Scientist: The target is a putative peptidoglycan-binding domain-containing protein from Lysobacter.

Target sequence: MKREQAEVIYLKRYWEPKGFCAIENLRTALMIYDWTITSGKAVREVQIVLAEEFSKNVPINNSMGKRTIDAINSVEDQGLLVQRIAVARKRYYTALTVDKDGRPNAKVKFLKGWHNRVDDCLRVSP

Starting minibinder sequence: MSELERKLEKLAKEAERVIDELEKAGELFAAEVLFINLQEVKRDVEEWVETGKISPRQLLENVKNEMEFSLRHAPSLKRIVEEIERYVNQ

Backbone model:
Amino acid sequence: MKREQAEVIYLKRYWEPKGFCAIENLRTALMIYDWTITSGKAVREVQIVLAEEFSKNVPINNSMGKRTIDAINSVEDQGLLVQRIAVARKRYYTALTVDKDGRPNAKVKFLKGWHNRVDDCLRVSP
Amino acid sequence: MSELERKLEKLAKEAERVIDELEKAGELFAAEVLFINLQEVKRDVEEWVETGKISPRQLLENVKNEMEFSLRHAPSLKRIVEEIERYVNQ
């Protein structure tokens, strides 16, 4: 099975149960979904962006429920939304490279690769 | 240190070992994902120890959610999570 076919099967298997099929803009859906693959708090961080930067009334509960999906779809400028999510995602990764005392941990070496992954999601056609 | 804390520390140590194994095997994406998940878990455990604002059951659910994708690749981590779950549910 080719990589693209495996990725479609993987997205369908995990995308549908988590509600991502209801997100209308494909690039926004892929950015958020890809973040959820790597990070257990990704939905919570998206909810914070929606509430703080787009003034949406959304619960901060780390659950991709109807209110969160509706809030995502209600943003008029989806290009801006995906850009603000990308910024939050990069900040999230950067924060994971320091301990509670602010000292870099040994895995700071992965940060460039993580940022590149975010940029790859941004390159998906609008 | 409580018994739950000891079990969570066991999980963290095994995760670090698995990260190193994955890196050596060239499985860099899986290693990076597990590293991220481990940092998320460590922060949740630290918050739980310092504040006690979430229950052990809620902490376990957070850990399982954060490590969901990594547990598919690591039977030893899955076994430790199951051990923690049995402890929390007794």
């Amino acid at each position: 099975m080719k990589r693209e076919q495996a990725e479609v099967i993987y997205l369908k298997r995990y995308w549908e149960p988590k509600g991502f099929c209801a997100i209308e803009n494909l690039r926004t859906a892929l950015m958020i979904y890809d973040w959820t693959i790597t990070s257990g708090k990704a939905v919570r961080e998206v909810q914070i962006v929606l509430a703080e930067e787009f003034s949406k009334n959304v619960p901060i509960n780390n659950s991709m429920g109807k209110r969160t999906i509706d809030a995502i779809n209600s943003v008029e400028d989806q290009g801006l939304l995906v850009q603000r999510i990308a910024v939050a995602r990069k900040r999230y990764y950067t924060a994971l490279t320091v301990d509670k005392d602010g000292r870099p941990n040994a895995k700071v070496k992965f940060l460039k690769g993580w940022h590149n992954r975010v940029d790859d999601c941004l390159r998906v056609s609008p | 240190m409580s018994e739950l804390e000891r079990k969570l520390e066991k999980l963290a140590k095994e995760a670090e070992r698995v990260i190193d194994e994955l890196e050596k095997a060239g499985e860099l994406f899986a290693a990076e994902v597990l590293f991220i998940n481990l940092q998320e878990v460590k922060r949740d455990v630290e918050e739980w120890v310092e504040t006690g604002k979430i229950s052990p059951r809620q902490l376990l659910e957070n850990v399982k959610n954060e490590m969901e994708f990594s547990l598919r690749h690591a039977p030893s981590l899955k076994r430790i999570v199951e051990e923690i779950e049995r402890y929390v549910n007794q």

Colleague: Every structure here, and every gain, loss or tie in binding, is computed rather than measured.

Scientist: In the first trial, is the binder's F35Y/E40Q tolerated without loss of affinity?

Colleague: No, predicted affinity falls steeply. In the starting binder, F35 lies against target N105, K107, F110 and W114, while E40 hydrogen-bonds to target Y92 and the G40 backbone. The variant has no reliable placement, so neither the added hydroxyl nor the lost charge can be singled out.

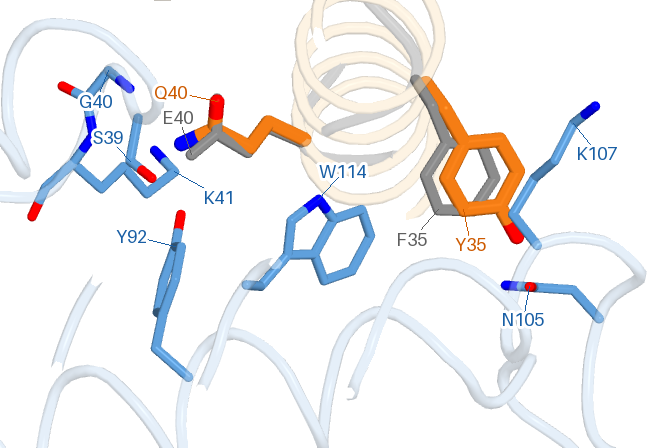
F35Y/E40Q near target G40, Y92, K107 and W114, with old side chains gray, new ones orange and target residues blue. Dashes in these pictures mark polar contacts in a single prediction; a bond that most other predictions lack is treated as absent in the text.

Scientist: Describe the binding consequence of N62E/E66S.

Colleague: Improvement, as predicted. Binder N62 has no lasting contact, but E62 forms a salt bridge with target K41, taking over from E66, whose serine successor only grazes it. Binder E40 also gains a hydrogen bond to target S39. The lysine may be better served from position 62, though the replacements come together. This becomes the baseline.

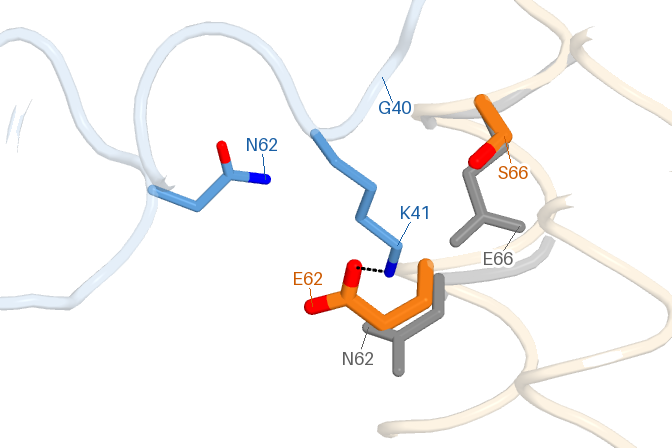
N62E/E66S beside target G40, K41 and N62.

Scientist: Consider E40R/F69K. Does it raise, lower or preserve binding?

Colleague: It lowers predicted binding. Binder E40 gives up its hydrogen bonds around target S39, G40 and Y92, and F69 its contact with target Y14 and I37. The binder docks differently, with R40 by target C21, I23 and E24. Arginine cannot accept hydrogen bonds as glutamate does, which may contribute.

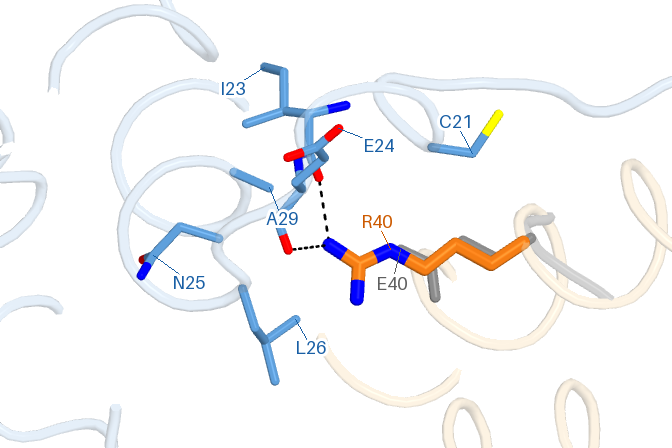
E40R with target C21, I23 and E24.

Scientist: What does F35G/I36N do to affinity?

Colleague: It reduces it sharply in the prediction, leaving no dependable complex. Binder F35 and I36 both cover target W114, and I36 also meets target T38, Y93 and L96. Glycine and asparagine probably strip away too much nonpolar surface.

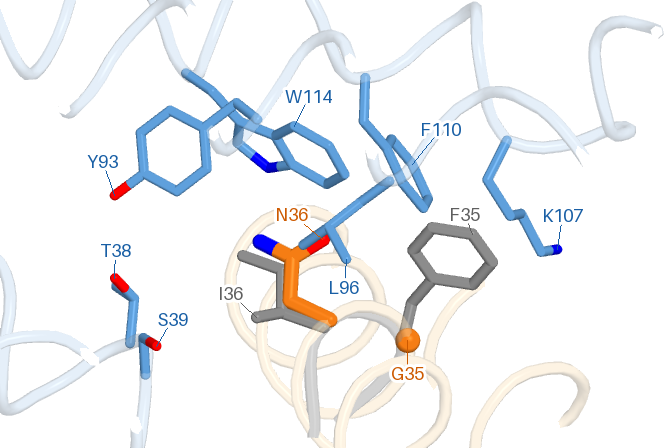
F35G/I36N near target Y93, L96 and W114.

Scientist: Is E32G/F35Y tolerated?

Colleague: Yes, and computed affinity even improves. Binder Y35 hydrogen-bonds to target N105 and the L96 backbone, which a phenylalanine side chain cannot do. G32 gives up most of the glutamate's contact with target F110 and W114, while binder A31 now reaches F110. Both replacements enter the baseline. This casts suspicion on E40Q in the first trial, although the background differs.

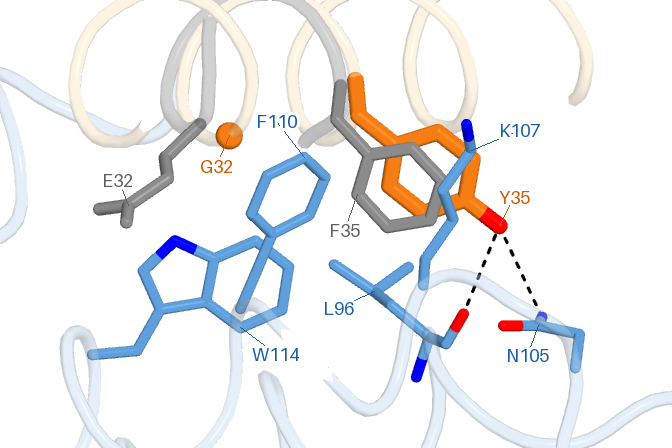
E32G/F35Y with target L96, N105, F110 and W114.

Scientist: How would you sum up L28M/Y35F?

Colleague: A large predicted decline. Binder M28 touches target F110 just as leucine does. F35 keeps contact with that region but loses both tyrosine hydrogen bonds, and binder E40 loses its bond to target S39. A new salt bridge from binder D20 to target K107 apparently cannot compensate.

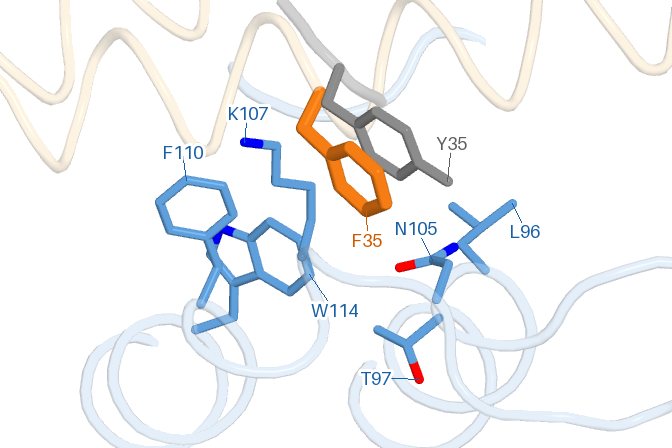
Y35F with target L96, N105, K107 and F110.

Scientist: Does L28V/F69V raise, lower or preserve binding?

Colleague: It lowers modelled binding greatly. Binder V28 still meets target F110, but V69 hardly reaches target I37, where the phenylalanine rests. Reduced nonpolar contact could matter, as could valine's modest helix propensity.

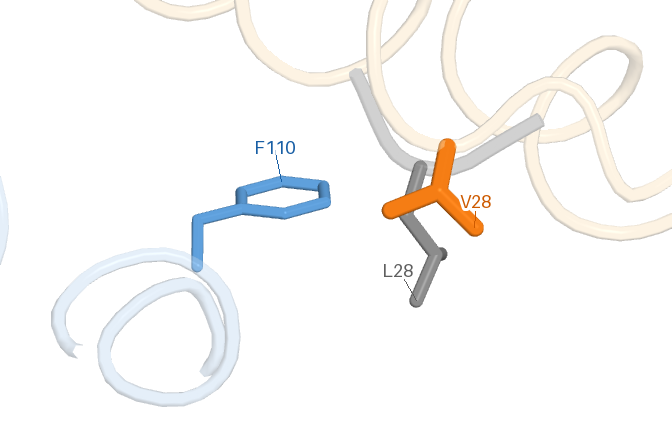
L28V beside target F110.

Scientist: What does G32M/D44E do to affinity?

Colleague: Expected affinity drops heavily, and the binder finds no convincing position. Binder G32 sits close to target F110 and W114, and D44 pairs with target K41. Methionine might crowd the rings, though glutamate fits there in the starting design, or the longer acid at 44 might disturb the pairing.

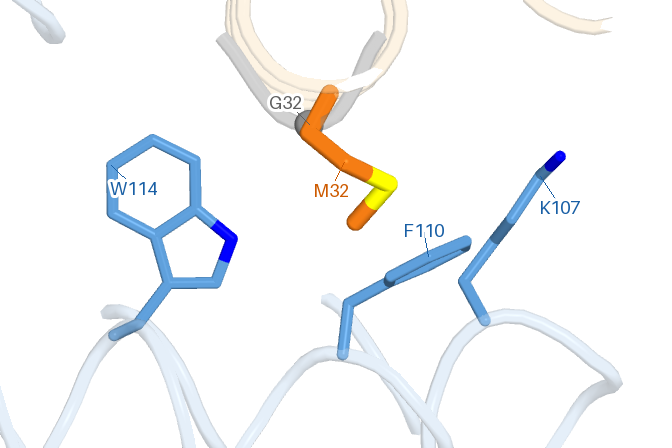
G32M near target K107, F110 and W114.

Scientist: Is E40R/E62D tolerated without loss?

Colleague: No, the predicted loss is large. The binder adopts another orientation, with R40 near the like charge of target R117. The E40 hydrogen bonds disappear, and binder D62 does not keep the salt bridge to target K41. Both variants carrying R40 dock differently, which points toward the arginine.

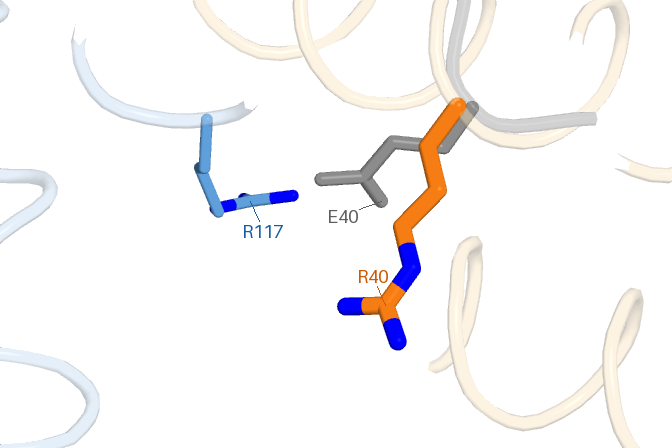
E40R near target R117.

Scientist: And the consequence of L28E/Y35F?

Colleague: Decline, by prediction. Binder E28 only skims target F110, plausibly because a charged group suits that ring less than leucine does. F35 again lacks the hydrogen bonds to target L96 and N105.

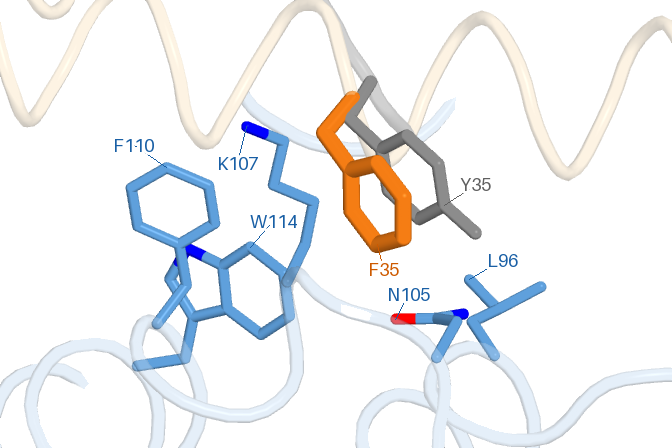
Y35F among target L96, N105, K107 and W114.

Scientist: Consider R43K/E62D. Which way does binding go?

Colleague: Computed binding is about preserved, and the baseline stays. Neither residue at binder position 43 holds a steady contact. The shorter D62 only brushes target K41, so that salt bridge seems dispensable here, perhaps because binder D44 also serves the lysine. This further implicates E40R in the E40R/E62D loss.

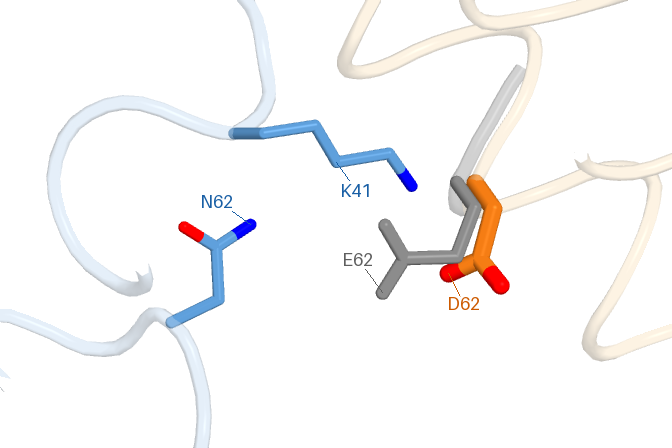
E62D beside target K41 and N62.

Scientist: What does E62H/E68P do to affinity?

Colleague: It reduces predicted affinity severely. Binder H62 loses the salt bridge to target K41, and P68 the one to target K18. The binder shifts, and its N65 lets go of the target G40 backbone. Proline probably distorts the third helix, though its effect is not isolated.

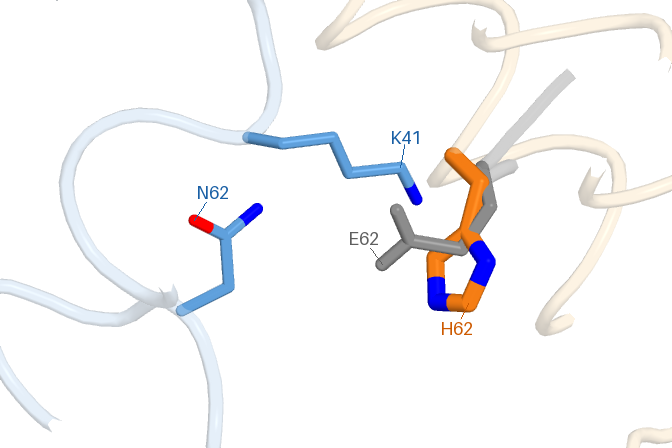
E62H beside target K41 and N62.

Scientist: Is A30F/Y35F tolerated?

Colleague: No, modelled affinity is far lower. Binder position 30 makes no lasting target contact with either residue, but the binder shifts and its F29 leaves target T38. F35 again lacks the tyrosine's hydrogen bonds. All three Y35F variants fall, suggesting the hydroxyl matters, although each carries a second replacement.

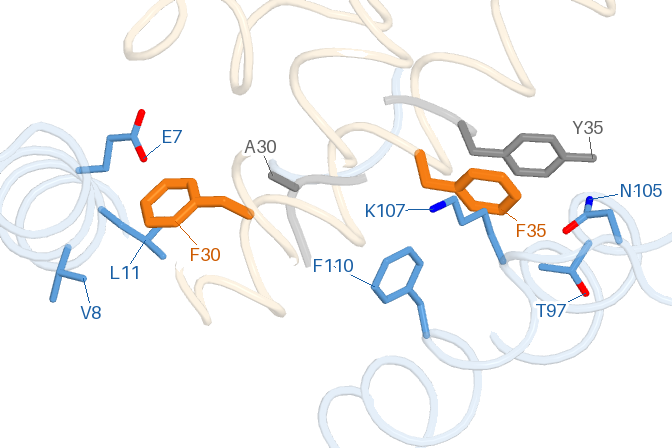
A30F/Y35F with target E7, V8, L11, N105, K107 and F110.

Scientist: Describe the consequence of Y35L/E68K briefly.

Colleague: A steep predicted decline, with no trustworthy docking. Leucine removes both ring and hydroxyl from binder position 35. Lysine at 68 replaces the acid paired with target K18 and might repel it instead.

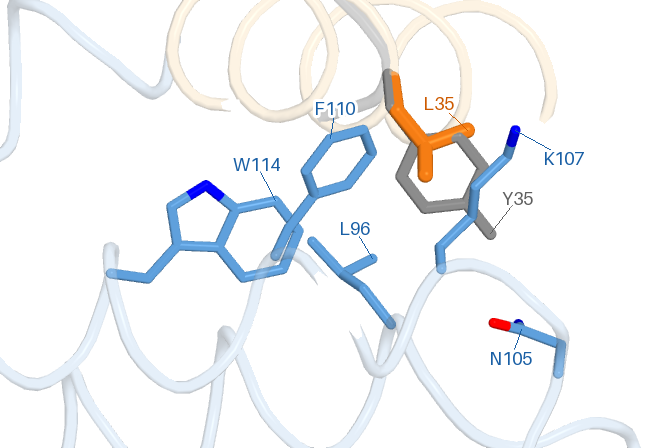
Y35L near target L96, N105 and F110.

Scientist: Does V33T/V63T raise, lower or preserve binding?

Colleague: It raises predicted binding, and becomes the baseline. Binder T33 rests against target T38 as valine does, and position 63 stays without steady contact. Elsewhere, binder N37 gains a hydrogen bond to the target T38 backbone and Y35 reaches target F110. Those contacts also appear in a losing variant, so they do not fully explain the gain.

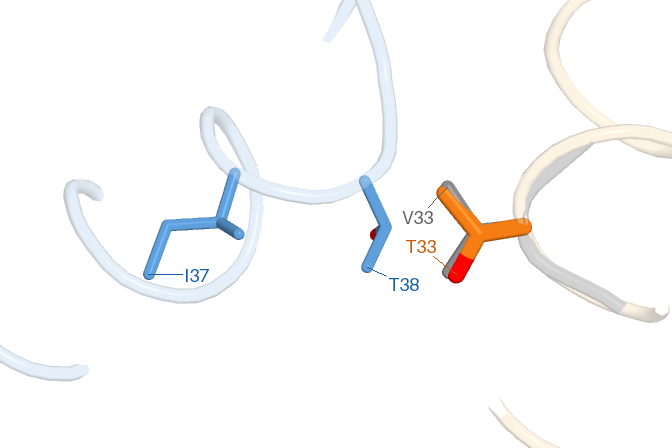
V33T beside target I37 and T38.

Scientist: What does E23M/E40L do to affinity?

Colleague: Expected affinity falls drastically, with no credible complex. Binder E23 forms salt bridges with target K107 and K109, and E40 hydrogen-bonds to target S39, G40 and Y92. Nonpolar side chains can supply neither set of interactions.

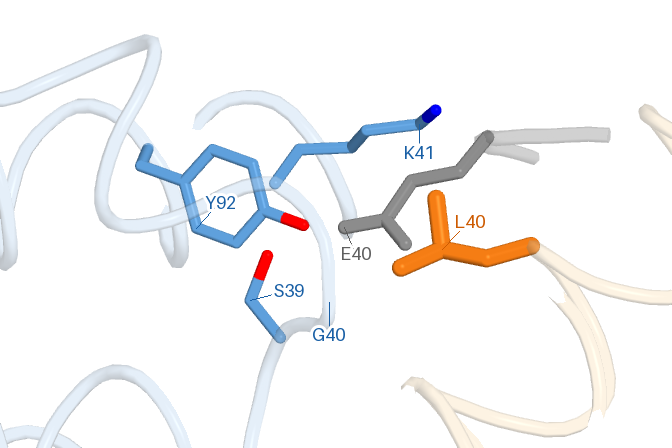
E40L near target S39, G40, K41 and Y92.

Scientist: Is E23L/F29Y tolerated without loss?

Colleague: No, predicted affinity drops a long way and the placement is uncertain. Leucine at 23 cannot pair with the two target lysines, while Y29 adds a hydroxyl where binder F29 meets target T38 and R117. Losing E23 is the shared suspect with the previous trial.

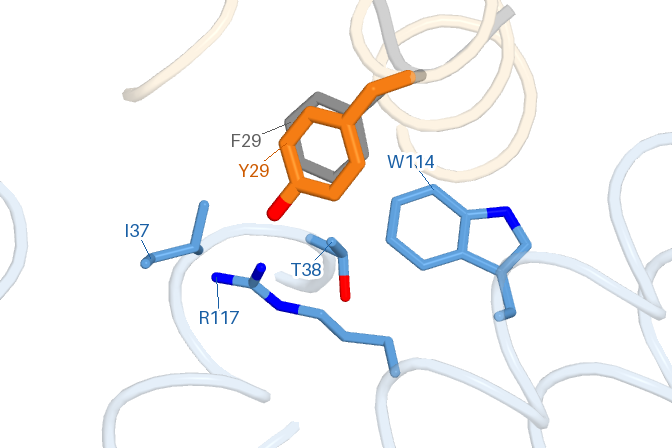
F29Y near target I37, T38, W114 and R117.

Scientist: How would you sum up Y35Q/E40F?

Colleague: A major computed decline, without a well-defined complex. Glutamine can hydrogen-bond but lacks the ring that binder Y35 sets against target L96, K107 and F110. Phenylalanine at 40 offers no polar group to target S39 or Y92.

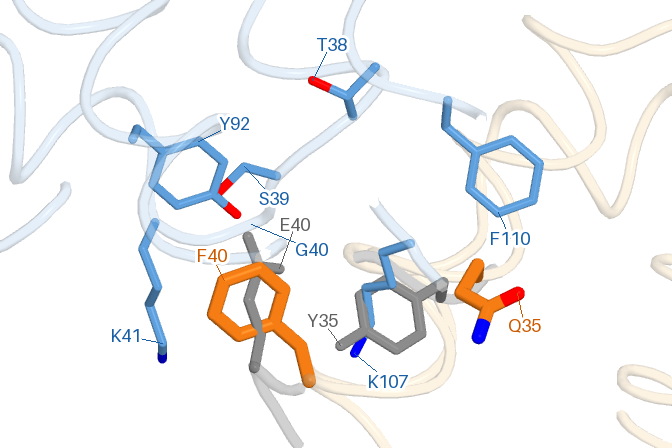
Y35Q/E40F near target S39, Y92, K107 and F110.

Scientist: Which design comes out best overall?

Colleague: The one carrying E32G/V33T/F35Y/N62E/V63T/E66S. Its predicted binding is far better than the starting design's, and its interface is modelled with confidence.

Final sequence: MSELERKLEKLAKEAERVIDELEKAGELFAAGTLYINLQEVKRDVEEWVETGKISPRQLLEETKNSMEFSLRHAPSLKRIVEEIERYVNQ

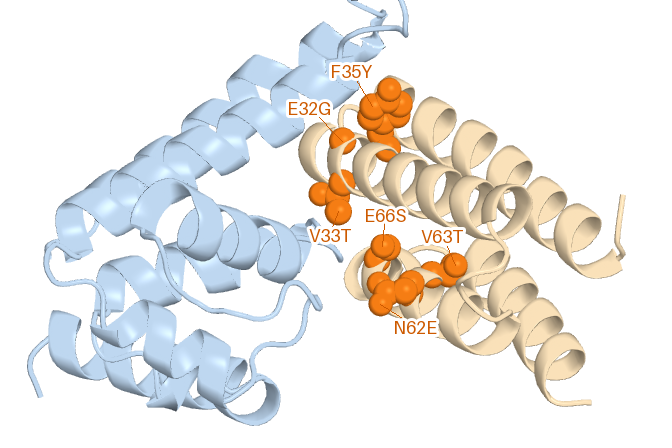
The final complex, with the target pale blue, the binder pale orange and side chains that differ from the start as orange spheres.

Scientist: What does this target want from a binder?

Colleague: The predictions favor a second helix that combines nonpolar contact with well-placed hydrogen bonds. Tyrosine at binder position 35 supplies both, around target L96, N105 and F110. Isoleucine at 36 covers target Y93, L96 and W114, and phenylalanine at 29 meets target T38 and R117. Glutamate at 40 bonds to target S39, G40 and Y92, and every variant replacing it fares worse.

Around that center, they favor binder acids facing target lysines: E23 for K107 and K109, D44 and E62 for K41, and E68 for K18. Aspartate at 62 appears tolerable. Glycine at 32, serine at 66 and threonines at 33 and 63 belong to favored pairs, without individual credit.

With the caution that every replacement comes paired, the predictions argue against removing the acids at 23 or 40, losing the ring or hydroxyl at 35, shrinking the nonpolar side chains at 28 or 69, making 36 polar, or putting proline in the third helix.